# Fitting a nanobody to a HipA N-terminal domain-containing protein

A valine in a loop of the target stands out in this binding site, with aromatic and aliphatic side chains of the starting nanobody gathered around it. The target is a HipA N-terminal domain-containing protein from Gammaproteobacteria, possibly a single domain of it. None of these binders has been made or assayed, so every structure and every effect on binding is a prediction.

Target sequence: MGRKVNVFMFGKLAGTIEEFNDQFAFTYSDNYKGKSVSLSLPIAQKTHLSKELHPYFTGLIPEGWLKKRFSEIQKIDERDTFGLLSANGADLLGAITVLPYVREHDSAKQVINT

Starting nanobody: QVQLVESGGGLVQAGDSLRLSCAASGRLSSSTIMAWFRQAPGKEREFVAAIIWGGGRTYYADSVRGRFTISKDNAKNTVNLRMNSLKSEDTAIYYCAALLIRISSSYPSLEFDVYWGQGTQVTVSS

Predicted starting complex, target first:
């Protein structure tokens, strides 16, 4: 499985974005009772697939020299829009926050050796 | 490296309150995300609440928002989860987690390290 993040709307978990095989899926959480995160991501459709990160989410990323500056400071490729969104997800303007998704088997990548 | 120890679990009645605590040993940075997860028998571990260590912003699963409150104590290096209006559906092992974001120079350029506590059982009887 590829990279995955939680998407919060006004501090409430709304869904996840998952990257796989050069595609992205935004999926609303089963328990989410709020409004659609965007008119282009209606809640009536639980899963939204796209070849690139959905335009709504790419629109949350800083543009121009600010995007370049974040890429240089954070050492994230400017082409990695999902990486930029994820690294800056706690500092986005507006209602949306993006935080890492965690699975029960996730642990520090360094397995503790004896 | 970060080590986490949870405490405060127990057996309670529906409608009761409980307070879980998570003591962190090791370095936490302002970008560290401290979180609570839970795992009920036969189910996958699910997100409950998170707090950004530096800024203190909080995030909740929709099922617990309004009933649970996550907080931190910088001096004690602890994160707490106050659970009010408990329901039988809240029965689970509750895990504290620390999420450290790590930036890679290669694609994919974002990774993270997750450190787990041992878990503490919360049982809500009806």

Residues are numbered sequentially along each chain, not by an antibody scheme. The valine is the target's Val102, which shares its loop with Pro100. The binder's CDR3, CDR1 and framework cover this loop, while CDR2 meets the target's strands. Each mutant is compared with the reference, the best design up to that point.

## CDR3 and the CDR2 tyrosine

What does D113S do in CDR3? The modelled interface deteriorates sharply. The binder's Asp113 rests against the target's Ala108, whereas the serine mutant cannot be placed reliably on the target. The replacement shortens the side chain and removes a negative charge, but the contact with alanine does not explain so large an effect.

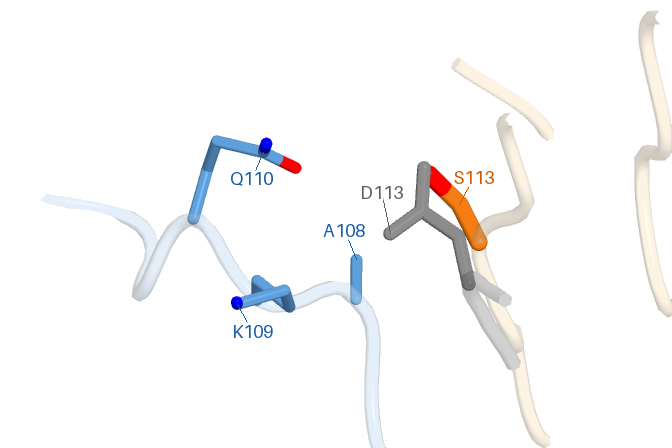
D113S laid onto the earlier pose, with the old side chain in gray, the new one in orange and the target's Ala108, Lys109 and Gln110 in blue. Only one of the repeated predictions is pictured each time, with dashes for its possible hydrogen bonds; the text follows the consensus of the predictions, so the two can differ.

How does Y59N fare in CDR2? It brings a large deterioration of the modelled interface. The binder's Tyr59 lies across Phe8, Thr97 and Leu99 on the target's strands, and with asparagine no dependable complex emerges. A short, polar amide is probably a poor cover for this largely nonpolar patch.

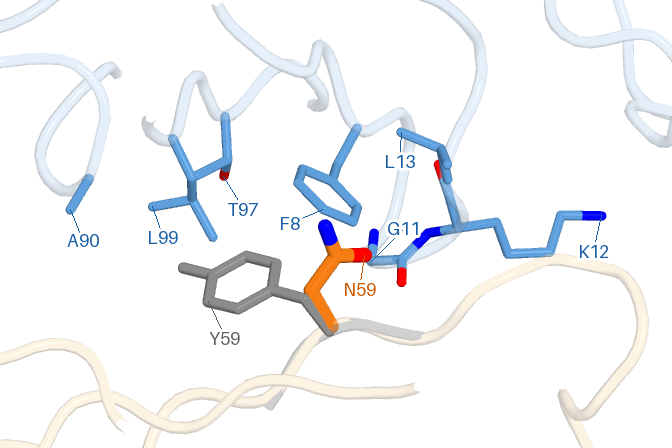
Y59N laid onto the earlier pose, near the target's Phe8, Gly11, Thr97 and Leu99.

What follows from P108S in CDR3? The modelled interface improves, and this mutant becomes the reference. Proline sits against the target's Arg3, which serine only grazes. Elsewhere the binder's Phe112 gains contact with the target's Val102 and Asp106. In exchange, the binder gives up the hydrogen bond from its Tyr107 to Glu19, the packing of its Ser109 against Ile76 and the salt bridge from its Glu111 to Lys109. Removing the rigid proline may let CDR3 seat its phenylalanine better.

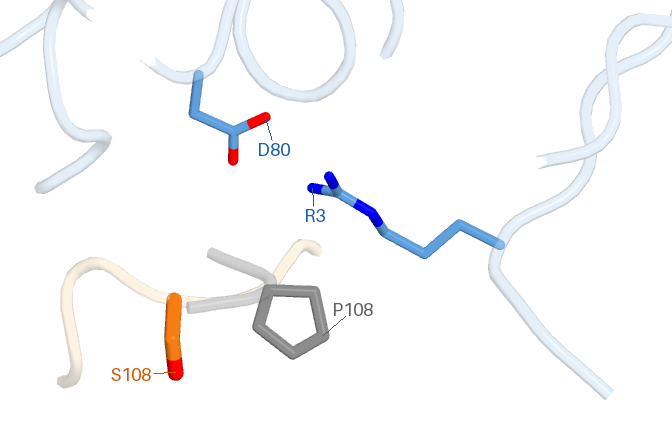
P108S with the target's Arg3 and Asp80.

With Ser108 in place, what is the effect of Y59F? The modelled interface deteriorates severely. In the reference, Tyr59 touches the target's Phe8, Gly11, Thr97 and Leu99, but the mutant has no trustworthy placement. Phenylalanine keeps the ring and lacks only the hydroxyl, which suggests that this group matters. No hydrogen bond from it to the target is seen, however, so the reason remains open.

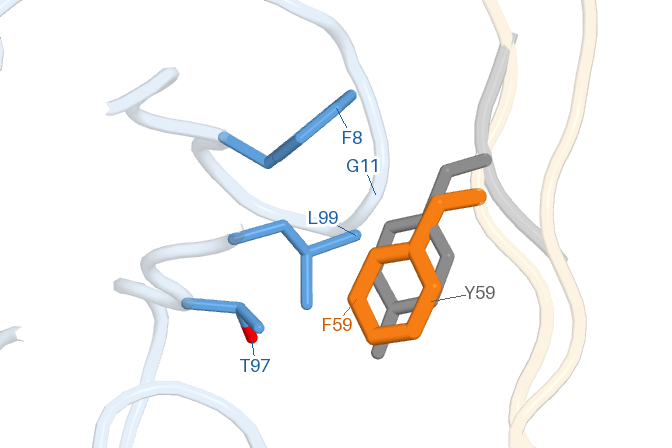
Y59F with the target's Phe8, Gly11, Thr97 and Leu99.

How does D113S behave alongside Ser108? The modelled interface deteriorates. Asp113 has no persistent target contact in this reference, and serine adds a hydrogen bond to the backbone of the target's Lys109. Yet the neighbouring binder residue, Phe112, loses its hold on the target's Pro100 and Val102. The new bond seems to come at the cost of more valuable nonpolar packing.

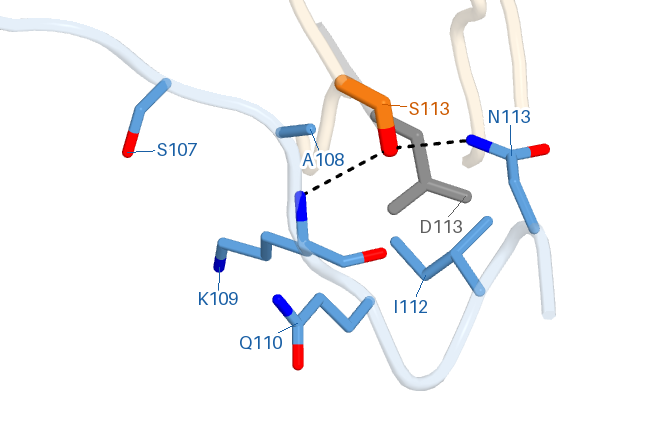
D113S with target residues including Ser107, Ala108, Lys109 and Gln110.

## Around the target's Pro100 and Val102

What happens when I33F puts an aromatic ring in CDR1? A steep deterioration of the modelled interface follows. The binder's Ile33 leans on the target's Pro100, and the phenylalanine mutant finds no convincing way to sit on the target. Both side chains are hydrophobic, so the difficulty is more likely one of size or shape.

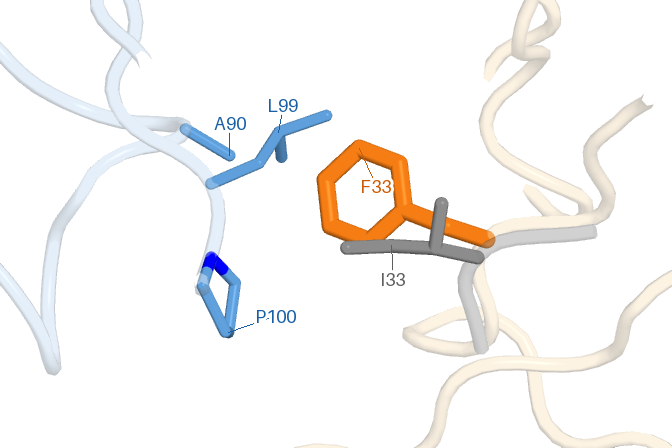
I33F with the target's Ala90, Leu99 and Pro100.

And F112L, which takes an aromatic ring out of CDR3? The modelled interface deteriorates greatly. The binder's Phe112 spans the target's Pro100, Val102 and Asp106, while leucine leaves the arrangement of the complex uncertain. Flat aromatic rings often stack well against proline, and a smaller, branched side chain may be unable to supply the same surface.

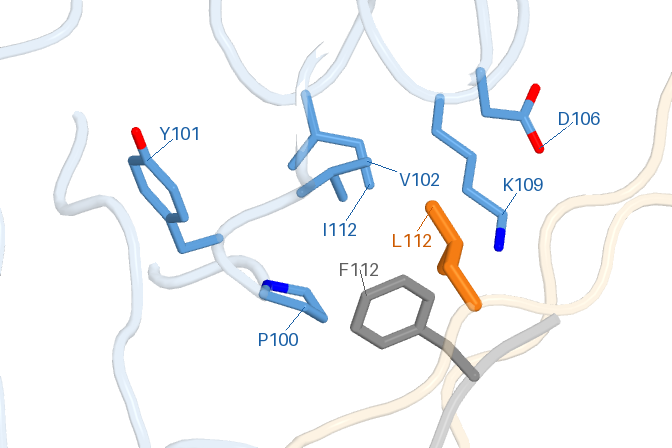
F112L with target residues including Pro100, Tyr101, Val102 and Asp106.

What comes of V114Q, a little further along CDR3? Here the modelled interface deteriorates sharply. The binder's Val114 nestles against the target's Val102, and the glutamine mutant cannot be positioned with confidence. Valine against valine is a compact hydrophobic pairing, which a longer chain with a polar tip would plausibly disturb.

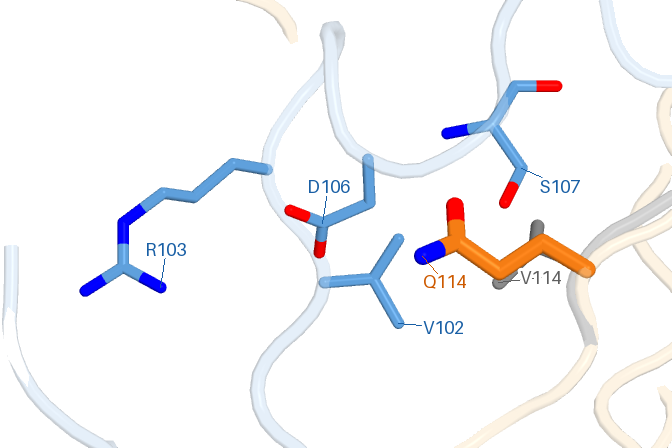
V114Q laid onto the earlier pose, near the target's Val102, Arg103, Asp106 and Ser107.

How does CDR1 respond to I33L? The modelled interface deteriorates by a wide margin. Isoleucine contacts the target's Pro100, but its isomer leucine yields no reliable complex. Taken with I33F, this suggests that hydrophobicity and volume are not enough. Isoleucine's branching close to the backbone may be what suits the position.

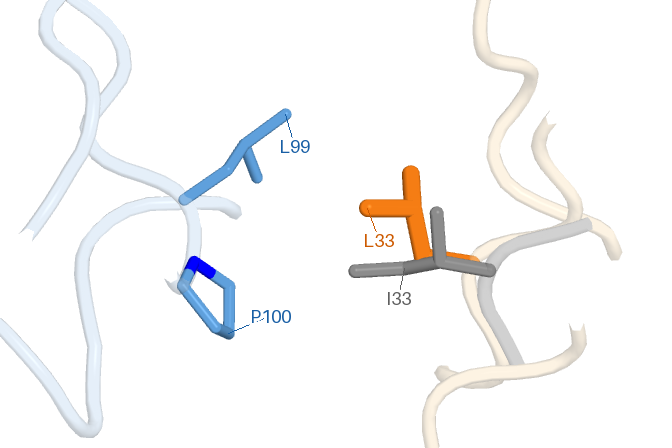
I33L with the target's Leu99 and Pro100.

## The middle of CDR3 and the edge of CDR2

What does S106G do within CDR3? It improves the modelled interface, and Gly106 joins Ser108 in the reference. Neither serine nor glycine keeps a steady contact with the target here. The gain appears in CDR2, where the binder's Arg57 forms a hydrogen bond to the backbone of the target's Ala90. Glycine allows a wider range of backbone angles and may help the loop settle, though any link to that bond is indirect.

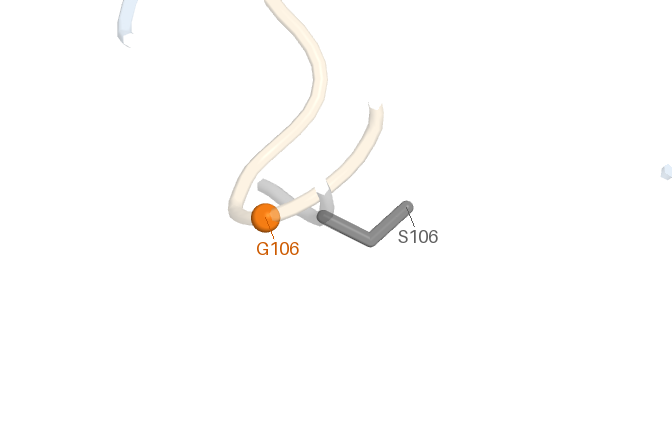
S106G, with no target residue close enough to be drawn.

Where does S104D lead? The modelled interface deteriorates. The binder's Ser104 brushes Gln74 on a target helix, and aspartate finds no lasting partner. The binder's Phe112 also slips off the target's Val102. The added charge may shift CDR3 without earning an interaction of its own.

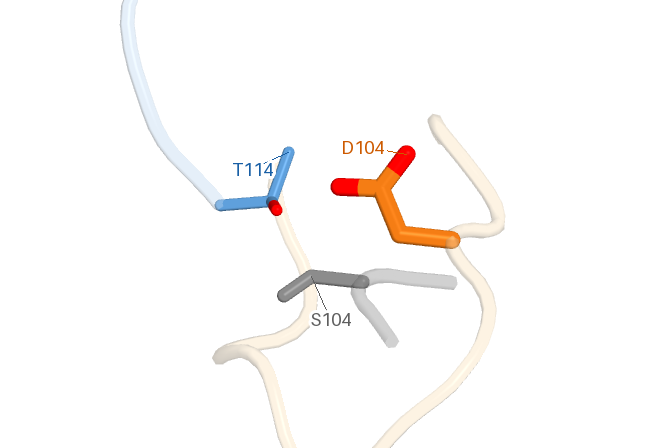
S104D with the target's Thr114.

What about I52E in CDR2? The deterioration of the modelled interface is large. The binder's Ile52 makes only glancing contact with the target's Leu99, yet the glutamate mutant has no credible bound position. A carboxylate may be costly beside this nonpolar surface, or isoleucine may help to support the nanobody's own loops.

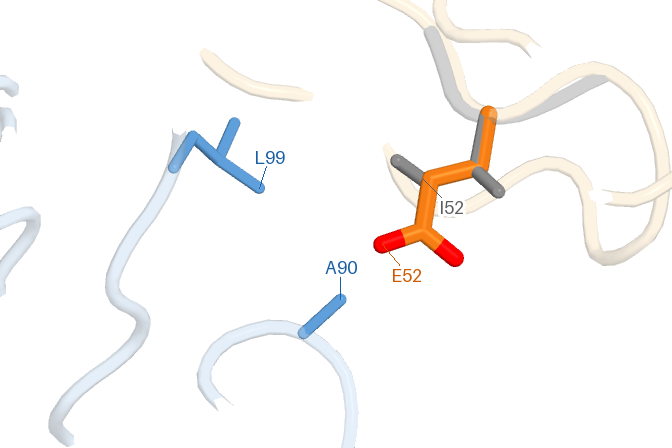
I52E laid onto the earlier pose, near the target's Ala90 and Leu99.

## CDR3 along the target's loop and helix

How does the mutant V114S compare? Its modelled interface deteriorates severely. In this reference the binder's Val114 lies against the target's Val102 and Asp106, and its backbone hydrogen-bonds to that of the target's Ala108. Serine could in principle keep the backbone bond, but the complex is no longer well defined. Since both a long and a short polar residue fare badly, valine's nonpolar, branched side chain probably matters.

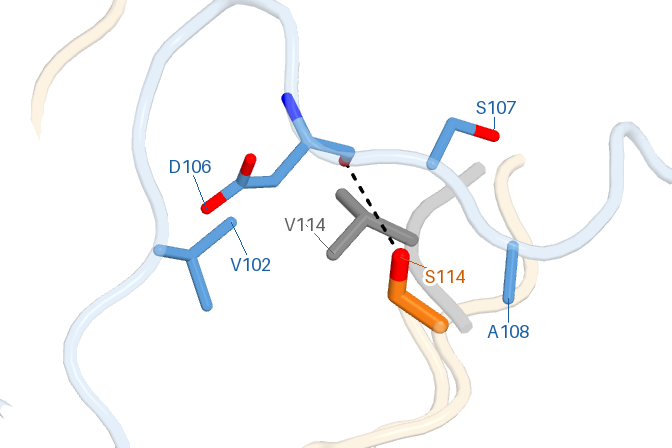
V114S with the target's Val102, Asp106, Ser107 and Ala108.

What does F112L give now that the reference carries Gly106? The modelled interface deteriorates steeply, as it does without the glycine. Phe112 covers the target's Pro100 and Val102, and the leucine mutant lacks a dependable placement. The same result in two backgrounds strengthens the inference that the ring's size or shape is needed.

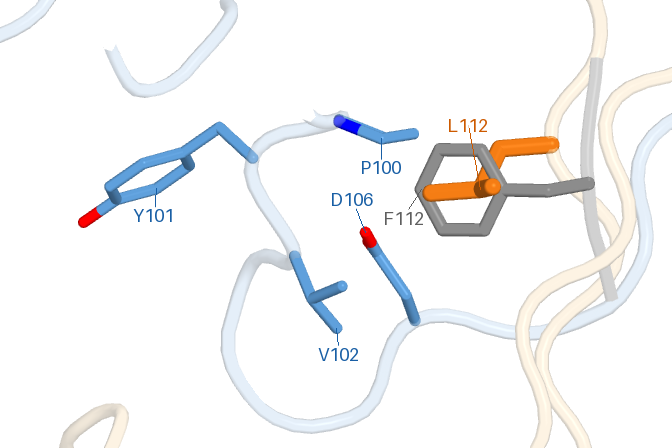
F112L with the target's Pro100, Tyr101, Val102 and Asp106.

What is the result of L99F, at the start of CDR3? The modelled interface deteriorates greatly. The binder's own Leu99 fits against the target's Pro100 and Val102, and phenylalanine leaves no clear binding arrangement. The binder's Ile33 and Phe112 already share this stretch of the target, so there may be no room for another ring.

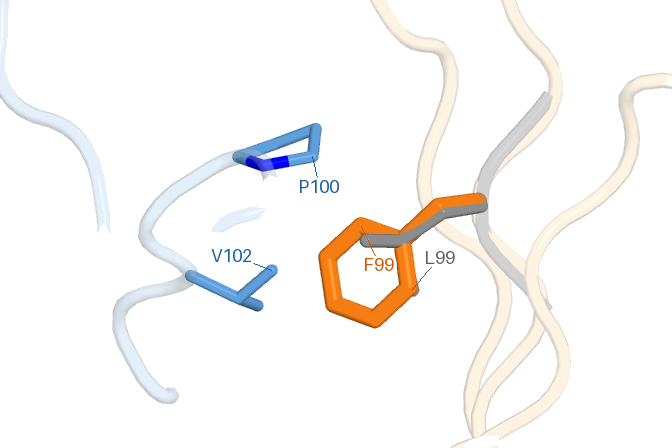
L99F laid onto the earlier pose, near the target's Pro100 and Val102.

What happens when S109A removes a hydroxyl from CDR3? The modelled interface improves greatly, and Ala109 enters the reference with Gly106 and Ser108. Serine rests on the target's Arg3, whereas alanine lightly touches its Ser86 and Pro100. In the binder's framework, Phe47 gains contact with the target's Leu13, while the binder's Ile103 leaves the target's Gln74. A methyl group may be easier to tuck in near Pro100 than a hydroxyl, although these modest contact changes do not fully explain the size of the gain.

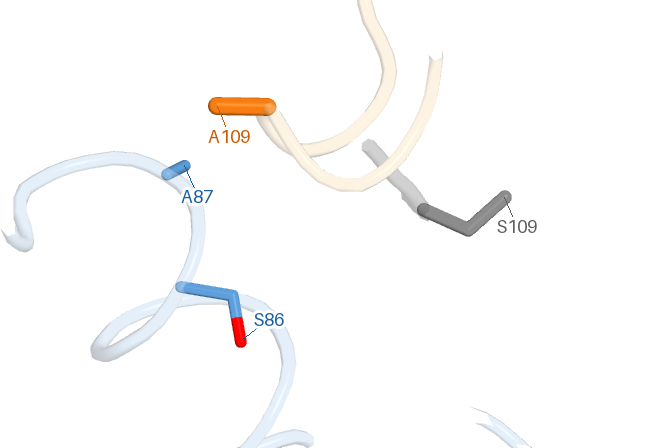
S109A with the old binder laid onto the new pose, near the target's Ser86 and Ala87.

How does D113S fare in this remodelled CDR3? A sharp deterioration of the modelled interface results. Asp113 holds no steady contact with the target, yet the serine mutant cannot be placed reliably. Serine is unfavourable in all three backgrounds, so aspartate may act through its charge or by shaping the backbone between the binder's Phe112 and Val114.

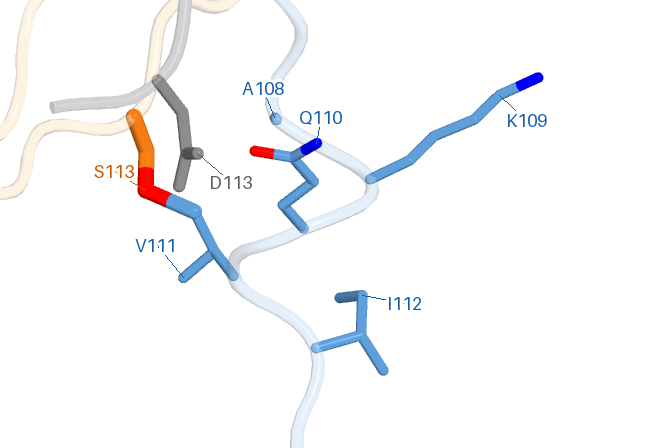
D113S with target residues including Ala108, Lys109, Gln110 and Val111.

## CDR2 against the target's strands

What does Y59L do? The modelled interface deteriorates. Leucine keeps tyrosine's contacts with the target's Phe8, Thr97 and Leu99 but misses Gly11, and the nanobody shifts. The binder's Ile33 moves from the target's Pro100 to Leu99, its Phe47 leaves Leu13, and its Asp62 loses a salt bridge to Lys12. New packing of the binder's Ile52 against Ala90 and a hydrogen bond from its Arg57 to Thr97 apparently do not compensate. With asparagine and phenylalanine also falling short, tyrosine's ring and hydroxyl together may help to position the binder.

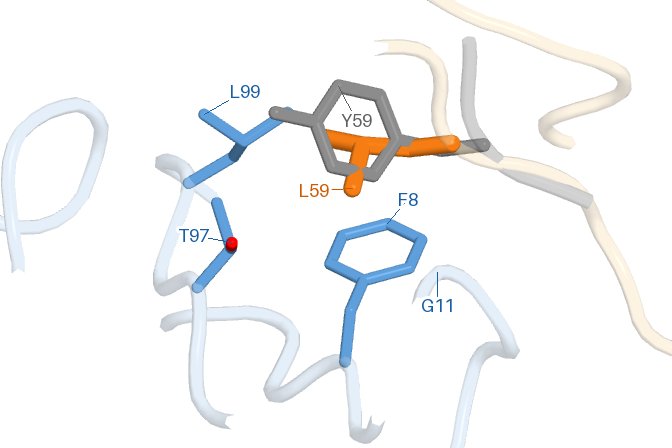
Y59L with the target's Phe8, Gly11, Thr97 and Leu99.

## The whole interface

The best design carries S106G, P108S and S109A, all in CDR3. Its modelled interface is greatly improved over the start and is predicted with confidence.

Final nanobody: QVQLVESGGGLVQAGDSLRLSCAASGRLSSSTIMAWFRQAPGKEREFVAAIIWGGGRTYYADSVRGRFTISKDNAKNTVNLRMNSLKSEDTAIYYCAALLIRISSGYSALEFDVYWGQGTQVTVSS

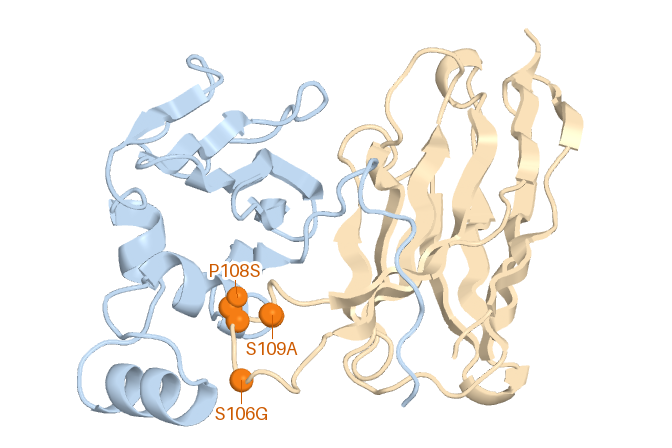
The final complex, with the target in pale blue, the binder in pale orange and the side chains that differ from the start as orange spheres.

The predictions favor a closely fitted nonpolar cover for the target's Pro100 and Val102. On the binder this means isoleucine at 33, leucine at 99, phenylalanine at 112 and valine at 114, with the framework's Phe37 and Trp116 alongside. On the target's strands, they favor the binder's Tyr59 over Phe8, Thr97 and Leu99, with Ile52 kept nearby.

The framework supplies further contacts, although no replacement tests them. The binder's Phe47 meets the target's Phe8 and Leu13, its Tyr60 pairs backbones with Gly11 and Leu13, its Asp62 forms a salt bridge with Lys12, and its Gln39 and Arg45 hydrogen-bond to Glu104.

In the middle of CDR3, where direct contact is light, the predictions favor small residues: glycine at 106, serine at 108 and alanine at 109. They weigh against acidic side chains at 52 and 104, polar ones at 114, and serine in place of Asp113. They also weigh against even the conservative replacements tried at 33, 59, 99 and 112, where exact fit appears to count as much as hydrophobic character.